Student: The target is Rpl35a from Apansporoblastina: MSCELLEKTTIKGTFVSHRRGQRRLHPKQAILTIDNVYSKDSAEKYLKNAVLFTYTRPEGEVVRIQGRIMAVHGNKGAVRATFERNLNPKAMGQRVFIKLYKVEE

The starting nanobody, numbered sequentially along the chain, is: QVQLQESGGGLVQSGGSLRLSCAASRNSYFLLWMGWYRQAPGNQRELVASIDINGKTYYVDSVKGRFTISRDIAENTVYLQMNSLNPEDTAVYYCKGIWDYYDRLEPYWGKGTQVTVSS

All structures here, and all verdicts on whether an edit helps, harms or preserves binding, are computed rather than measured.

Is the Asn54Asp/Tyr102Ala variant a stronger binder?

Tutor: No, it's predicted to be far weaker, with no reliable pose. In the starting design, our first template, Asn54 in CDR2 hydrogen-bonds to the backbone of target Thr54. Tyr102 in CDR3 rests on target Tyr101 and bonds through its backbone to target Arg64. Aspartate lacks asparagine's hydrogen-bond donor and alanine lacks the ring, so either could be responsible.

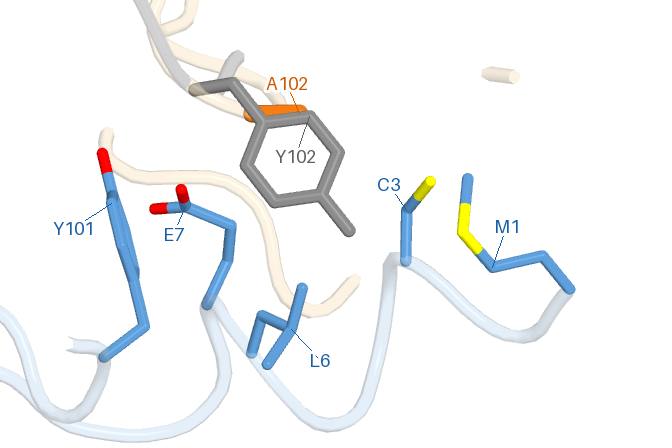
Tyr102Ala laid onto the template's pose near target Leu6, Glu7 and Tyr101, with the old side chain gray, the new one orange and target residues blue. These views use one predicted model apiece and draw its polar contacts as dashes; the description keeps to bonds found in a majority of the models.

Student: What's the effect of Tyr29Phe/Tyr58Phe on binding?

Tutor: Neutral, as predicted, so the template stays. Binder position 29 in CDR1 has no consistent target contact with either ring. In CDR2, Tyr58 lies against target Pro58; phenylalanine keeps that contact and adds target Glu59 and Gly60 as the pose shifts. Both hydroxyls appear dispensable.

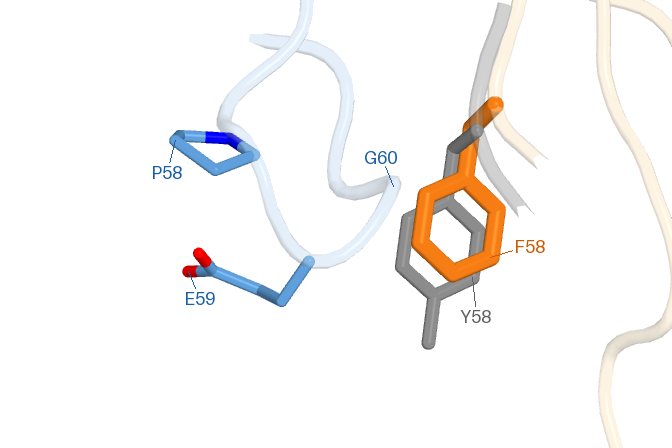
Tyr58Phe beside target Pro58, Glu59 and Gly60.

Student: Is Phe30Arg/Trp33Leu a gain-of-affinity pair?

Tutor: No, it sharply reduces predicted affinity and leaves no trustworthy pose. In CDR1, Phe30 nestles among target Thr10, Leu52, Phe97 and Lys99, while Trp33 covers target Val62. Arginine brings positive charge to a largely nonpolar patch beside a lysine, and leucine offers less surface than tryptophan. Their effects can't be separated.

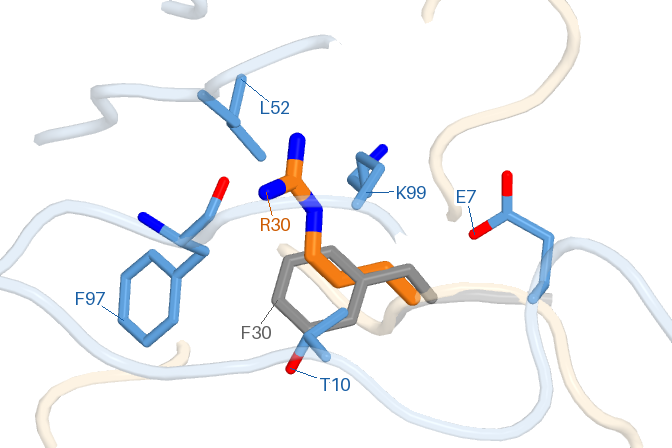
Phe30Arg laid onto the template's pose near target Thr10, Leu52, Phe97 and Lys99.

Student: Does Phe30Ile/Asp52Lys weaken binding?

Tutor: Yes, greatly, according to the prediction, and no dependable pose emerges. Isoleucine keeps binder position 30 nonpolar, though with a different shape. Asp52 in CDR2 sits against target Thr56 and hydrogen-bonds to both its side chain and backbone. Lysine can't accept those bonds, which makes it a plausible cause, but it isn't tested alone.

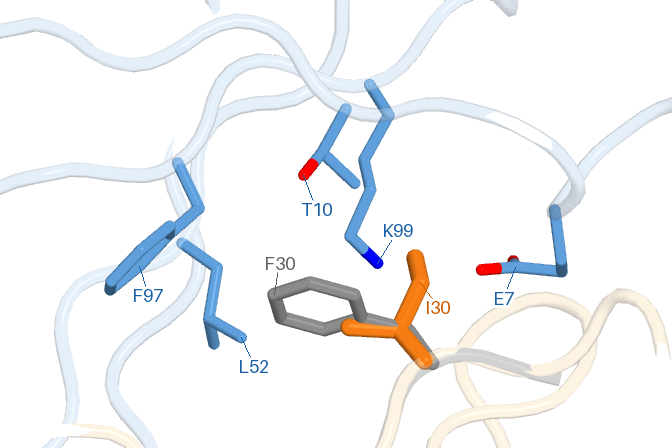
Phe30Ile laid onto the template's pose near target Thr10, Leu52, Phe97 and Lys99.

Student: Is the Tyr58Glu variant a stronger binder?

Tutor: No, it's computed to be much weaker, without a credible pose. The binder loses the ring that lies on target Pro58 and gains a negative charge near target Glu59 and Glu61. Since phenylalanine is tolerated, I infer that the ring matters, that the charge is unwelcome, or both.

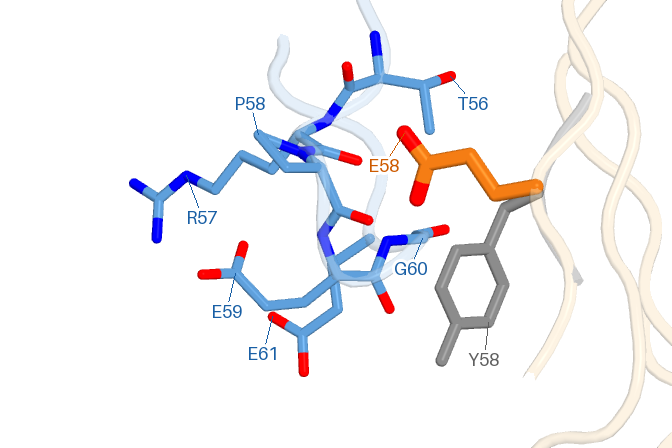
Tyr58Glu laid onto the template's pose near target Pro58, Glu59 and Glu61.

Student: What does Trp33Phe/Asn54Thr do to binding?

Tutor: The predicted effect is negative, and the pose becomes uncertain. Phenylalanine offers target Val62 a smaller ring with no polar group. Threonine is shorter than the binder's Asn54 and may not reach the backbone of target Thr54. Either edit could explain the decline.

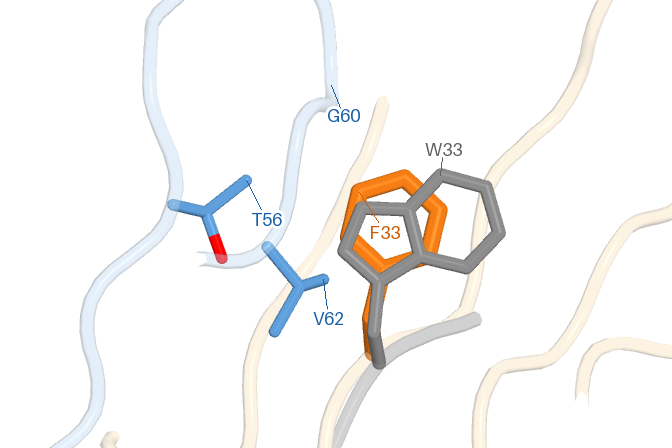
Trp33Phe beside target Thr56, Gly60 and Val62.

Student: Does Tyr102Trp/Arg104Glu bring a gain in affinity?

Tutor: No, modelled affinity falls steeply, and no convincing pose is found. Tryptophan enlarges the ring that meets target Tyr101. Binder Arg104, in CDR3, only grazes target Arg64, so glutamate might seem a natural charge partner. But it also joins the binder's acidic Asp100 and Asp103, which could unsettle the loop. Neither edit is isolated.

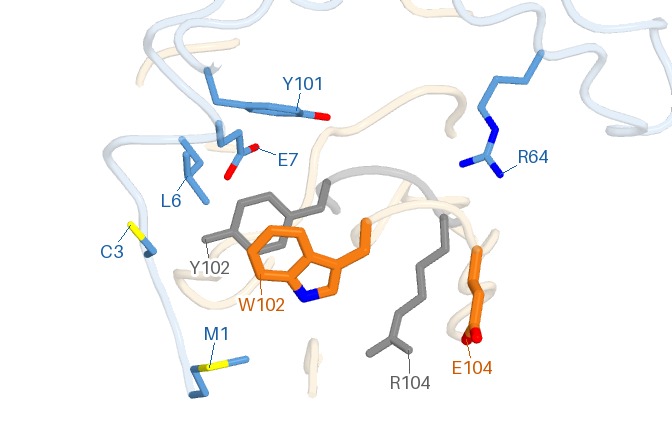
Tyr102Trp/Arg104Glu near target Leu6, Glu7, Arg64 and Tyr101.

Student: Does Arg104Gly weaken binding?

Tutor: Yes, the prediction is far weaker binding and no settled pose. Arginine's faint contact with target Arg64 doesn't explain so large a loss. Its side chain may support the shape of CDR3, which flexible glycine would loosen.

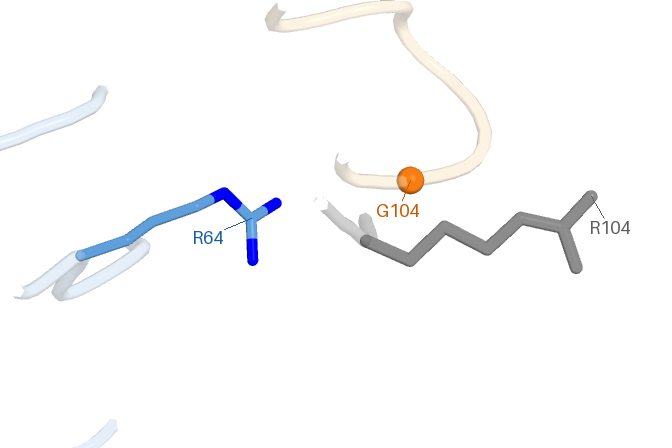
Arg104Gly laid onto the template's pose near target Arg64.

Student: Is the Phe30Leu/Lys56Gln variant a stronger binder?

Tutor: Yes, it's predicted to be stronger, and it becomes the template. Leu30 keeps the contact with target Thr10 but gives up those phenylalanine makes with target Leu52, Phe97 and Lys99. In CDR2, Lys56 bonds to the backbone of target Thr56, whereas Gln56 has no lasting contact. These losses don't explain the improvement, and neither edit can take the credit alone.

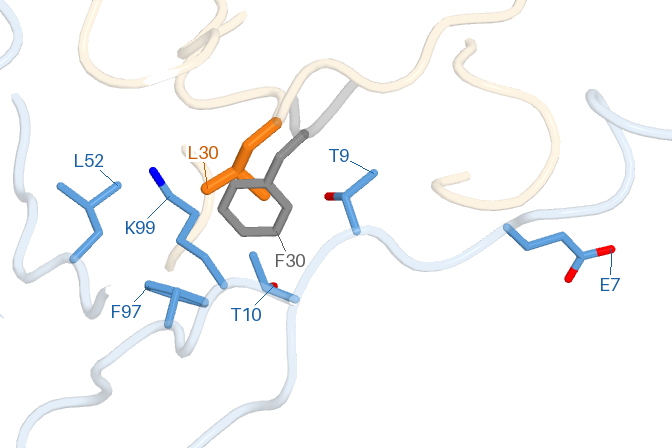
Phe30Leu near target Thr10, Leu52, Phe97 and Lys99.

Student: What's the effect of Tyr102Met?

Tutor: Neutral, by the prediction, so we keep the template. The binder's tyrosine leans on target Tyr101, while methionine only brushes it. Elsewhere, binder Arg26 picks up a contact with target Cys3. An aromatic ring at position 102 seems unnecessary.

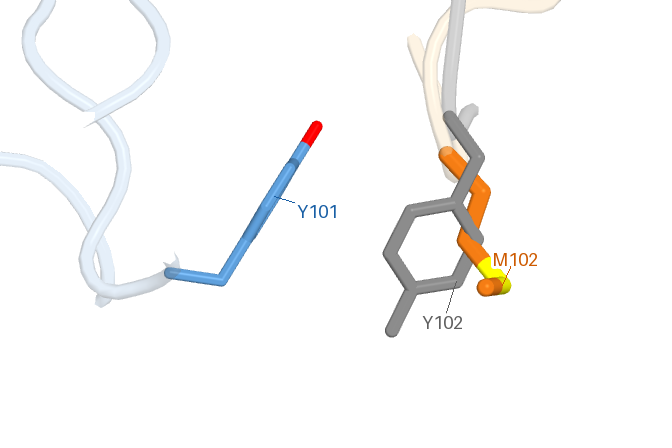
Tyr102Met beside target Tyr101.

Student: Is Asp52Tyr a gain-of-affinity substitution?

Tutor: No, expected affinity drops severely, with no reliable pose. The binder's small aspartate fits against target Thr56 and hydrogen-bonds to it. Tyrosine's bulky ring would put its polar group much farther out. Together with the lysine variant, this suggests a need for a short hydrogen-bond acceptor.

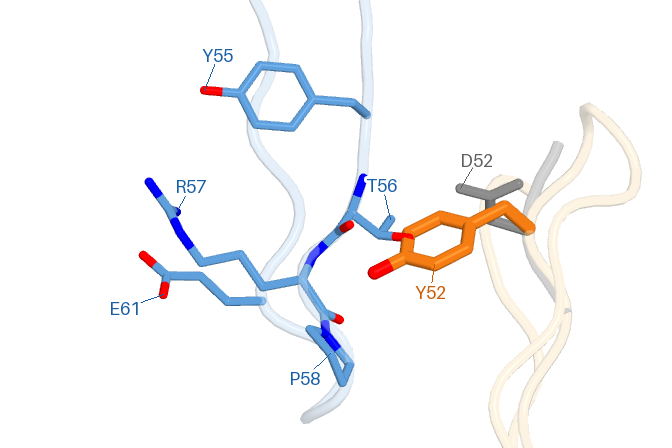
Asp52Tyr laid onto the template's pose near target Tyr55, Thr56 and Arg57.

Student: Does Leu105Gly weaken binding?

Tutor: Yes, it's modelled as much weaker, and the pose is unresolved. Leu105 in CDR3 presses against target Arg64, whose long side chain offers nonpolar surface as well as charge. Glycine removes that packing and probably makes the loop floppier.

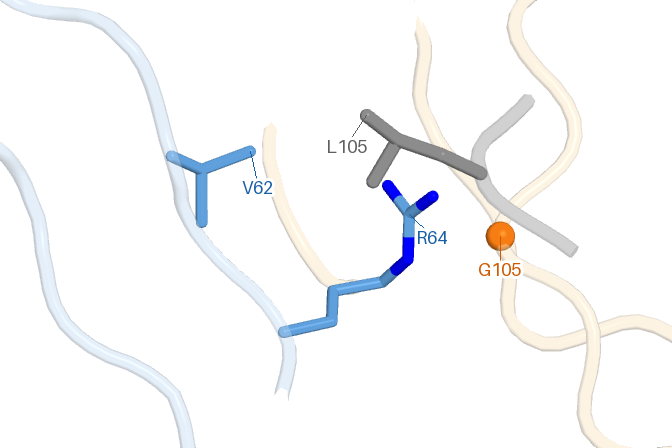
Leu105Gly near target Val62 and Arg64.

Student: On the template carrying Leu30 and Gln56, does Tyr58Glu make a stronger binder?

Tutor: No, it's again predicted to be far weaker, with no dependable pose. Binder Tyr58 still rests on target Pro58 in this template, and glutamate is apparently a poor substitute for its flat ring in both backgrounds.

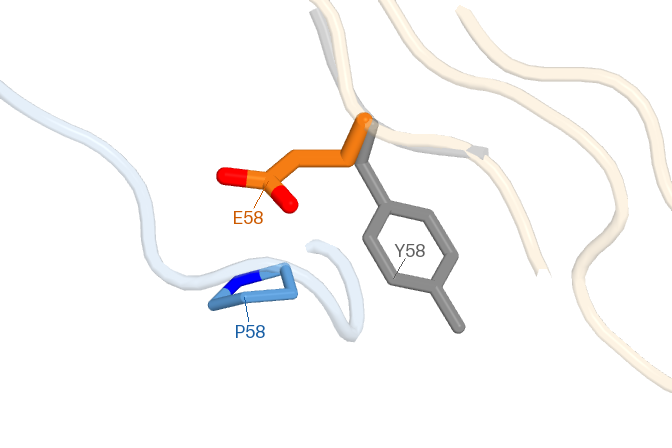
Tyr58Glu laid onto the template's pose near target Pro58.

Student: What's the effect of Tyr102Pro?

Tutor: Positive, in the prediction, and this is the new template. The packing against target Tyr101 goes, but the backbones of binder Pro102 and binder Tyr101 now hydrogen-bond to target Arg64, replacing a backbone bond from binder Asp103. Proline restricts the backbone, so it may hold CDR3 in a shape that presents carbonyl oxygens to the arginine.

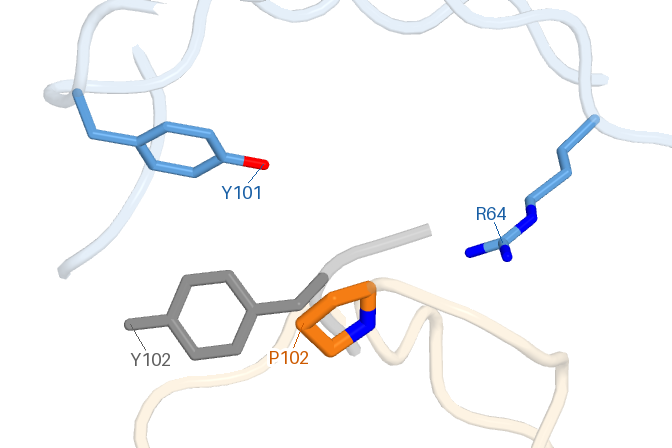
Tyr102Pro near target Arg64 and Tyr101.

Student: Is Ile98Val/Arg104Ile a gain-of-affinity pair?

Tutor: No, computed affinity is greatly reduced. In CDR3, Val98 sits more firmly on target Val62 than isoleucine does, and Ile104 skims target Arg64 as arginine does. Elsewhere, binder Leu32 trades target Val62 for Leu52 and Arg64, and framework Leu47 meets target Gly60. Binder Asn54 loses its bond to target Thr54, and binder Asp100 its salt bridge to target Arg64. The new packing seems not to repay those polar losses, whichever edit causes them.

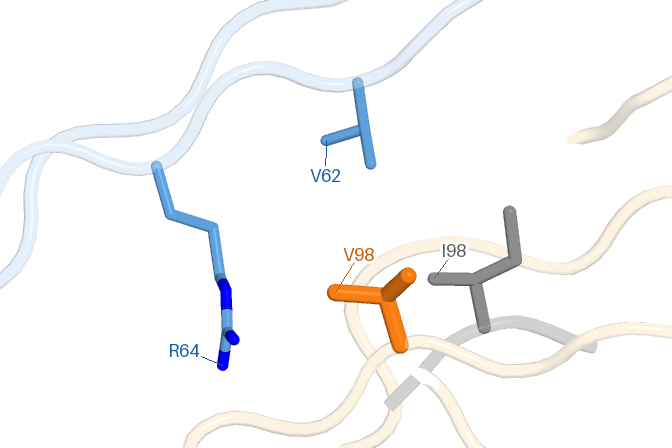
Ile98Val near target Val62 and Arg64.

Student: Does Leu32Arg weaken binding?

Tutor: Yes, it's predicted to do so drastically, leaving no credible pose. Leu32 in CDR1 lies on target Thr54 and Val62, on the face of the strands. A long, charged arginine is probably hard to bury there, especially with target Arg64 nearby.

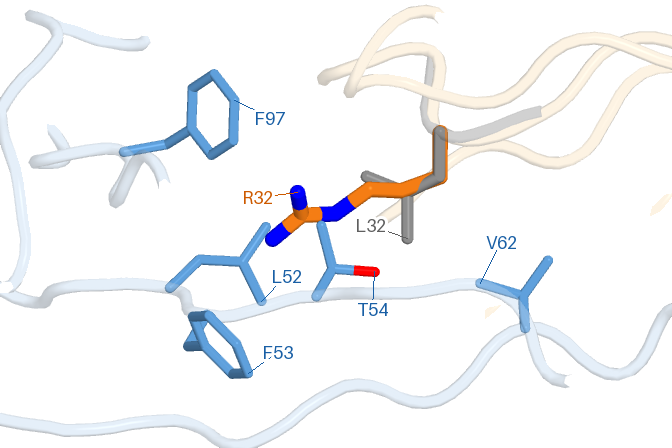
Leu32Arg laid onto the template's pose near target Leu52, Thr54, Val62 and Phe97.

Student: Is the Leu30Ser variant a stronger binder?

Tutor: No, it's expected to be much weaker. In the current template, Leu30 contacts target Thr10 and Phe97, while serine makes only glancing contact with target Thr10 and Lys99. Binder Arg26 gains a contact with target Met1, and binder Tyr58 with target Pro58, apparently without compensating. Serine is likely too small and polar for this patch.

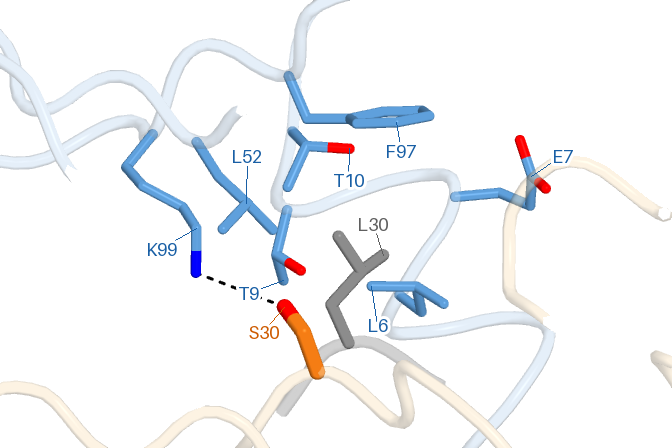
Leu30Ser near target Thr10, Phe97 and Lys99.

Student: What effect does Asp103Trp have on binding?

Tutor: A negative one, as modelled. Both side chains at this CDR3 position make only marginal contact with target Arg64, so the contacts don't explain it. Aspartate's charge may complement this basic region, while tryptophan adds bulk without useful packing.

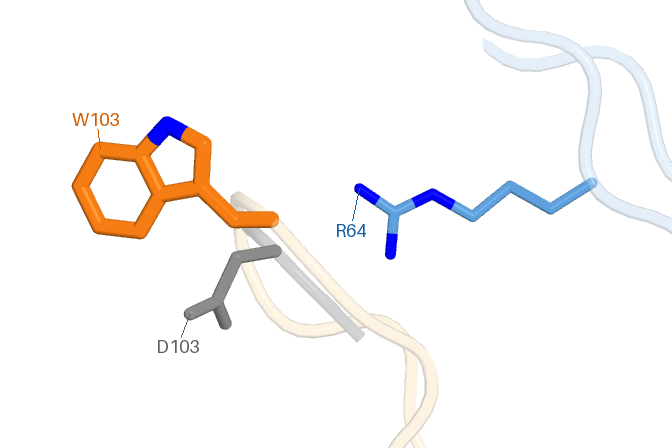
Asp103Trp beside target Arg64.

Student: Is Trp33Tyr a gain-of-affinity substitution?

Tutor: Yes, predicted affinity improves, and the edit is kept. The binder's tryptophan contacts only target Val62, whereas tyrosine also reaches target Thr56 and Gly60. Its narrower, hydroxyl-tipped ring may suit this partly polar surface. The leucine and phenylalanine variants lack that hydroxyl, but each carries a second edit, so its role is uncertain.

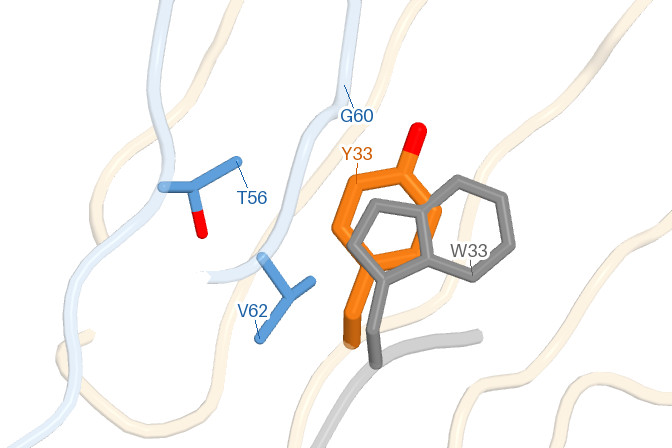
Trp33Tyr beside target Thr56, Gly60 and Val62.

Student: Which design is best overall?

Tutor: The one carrying Phe30Leu/Trp33Tyr/Lys56Gln/Tyr102Pro. It's predicted to bind far better than the start, though its interface is modelled with only moderate confidence.

Its sequence is: QVQLQESGGGLVQSGGSLRLSCAASRNSYLLLYMGWYRQAPGNQRELVASIDINGQTYYVDSVKGRFTISRDIAENTVYLQMNSLNPEDTAVYYCKGIWDYPDRLEPYWGKGTQVTVSS

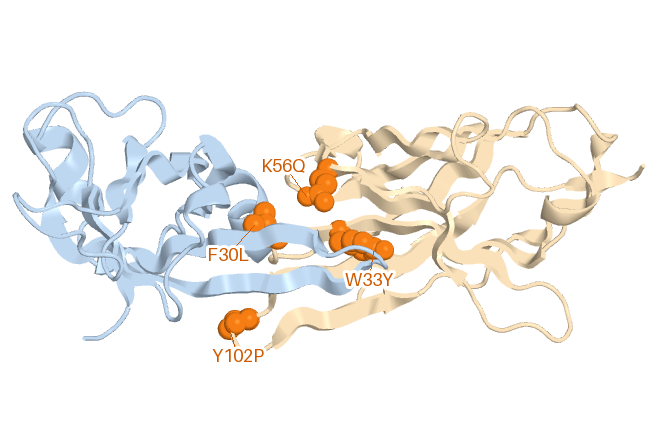
The final complex, with the target pale blue, the binder pale orange and side chains that differ from the start shown as orange spheres.

Student: What does this target want from a binder?

Tutor: The predictions favor nonpolar cover for its strands, combined with well-placed polar bonds. Binder Leu32, Tyr33, Ile98 and Leu105 gather around target Val62, while Ile53 covers target Phe97 and framework Leu47 meets target Glu59. Short polar side chains suit CDR2, where Asp52 bonds to target Thr56 and Asn54 to the backbone of target Thr54. In CDR3, Asp100 forms salt bridges with target Arg64 and Lys99, and the backbones of Tyr101 and Pro102 also bond to Arg64.

They also favor keeping leucine at binder position 30, a ring at 58, aspartate at 103 and arginine at 104, although none is a main contact in the final model. The single edits they disfavor put serine at 30, arginine at 32, a bulky ring at 52 or 103, glutamate at 58, or glycine at 104 or 105.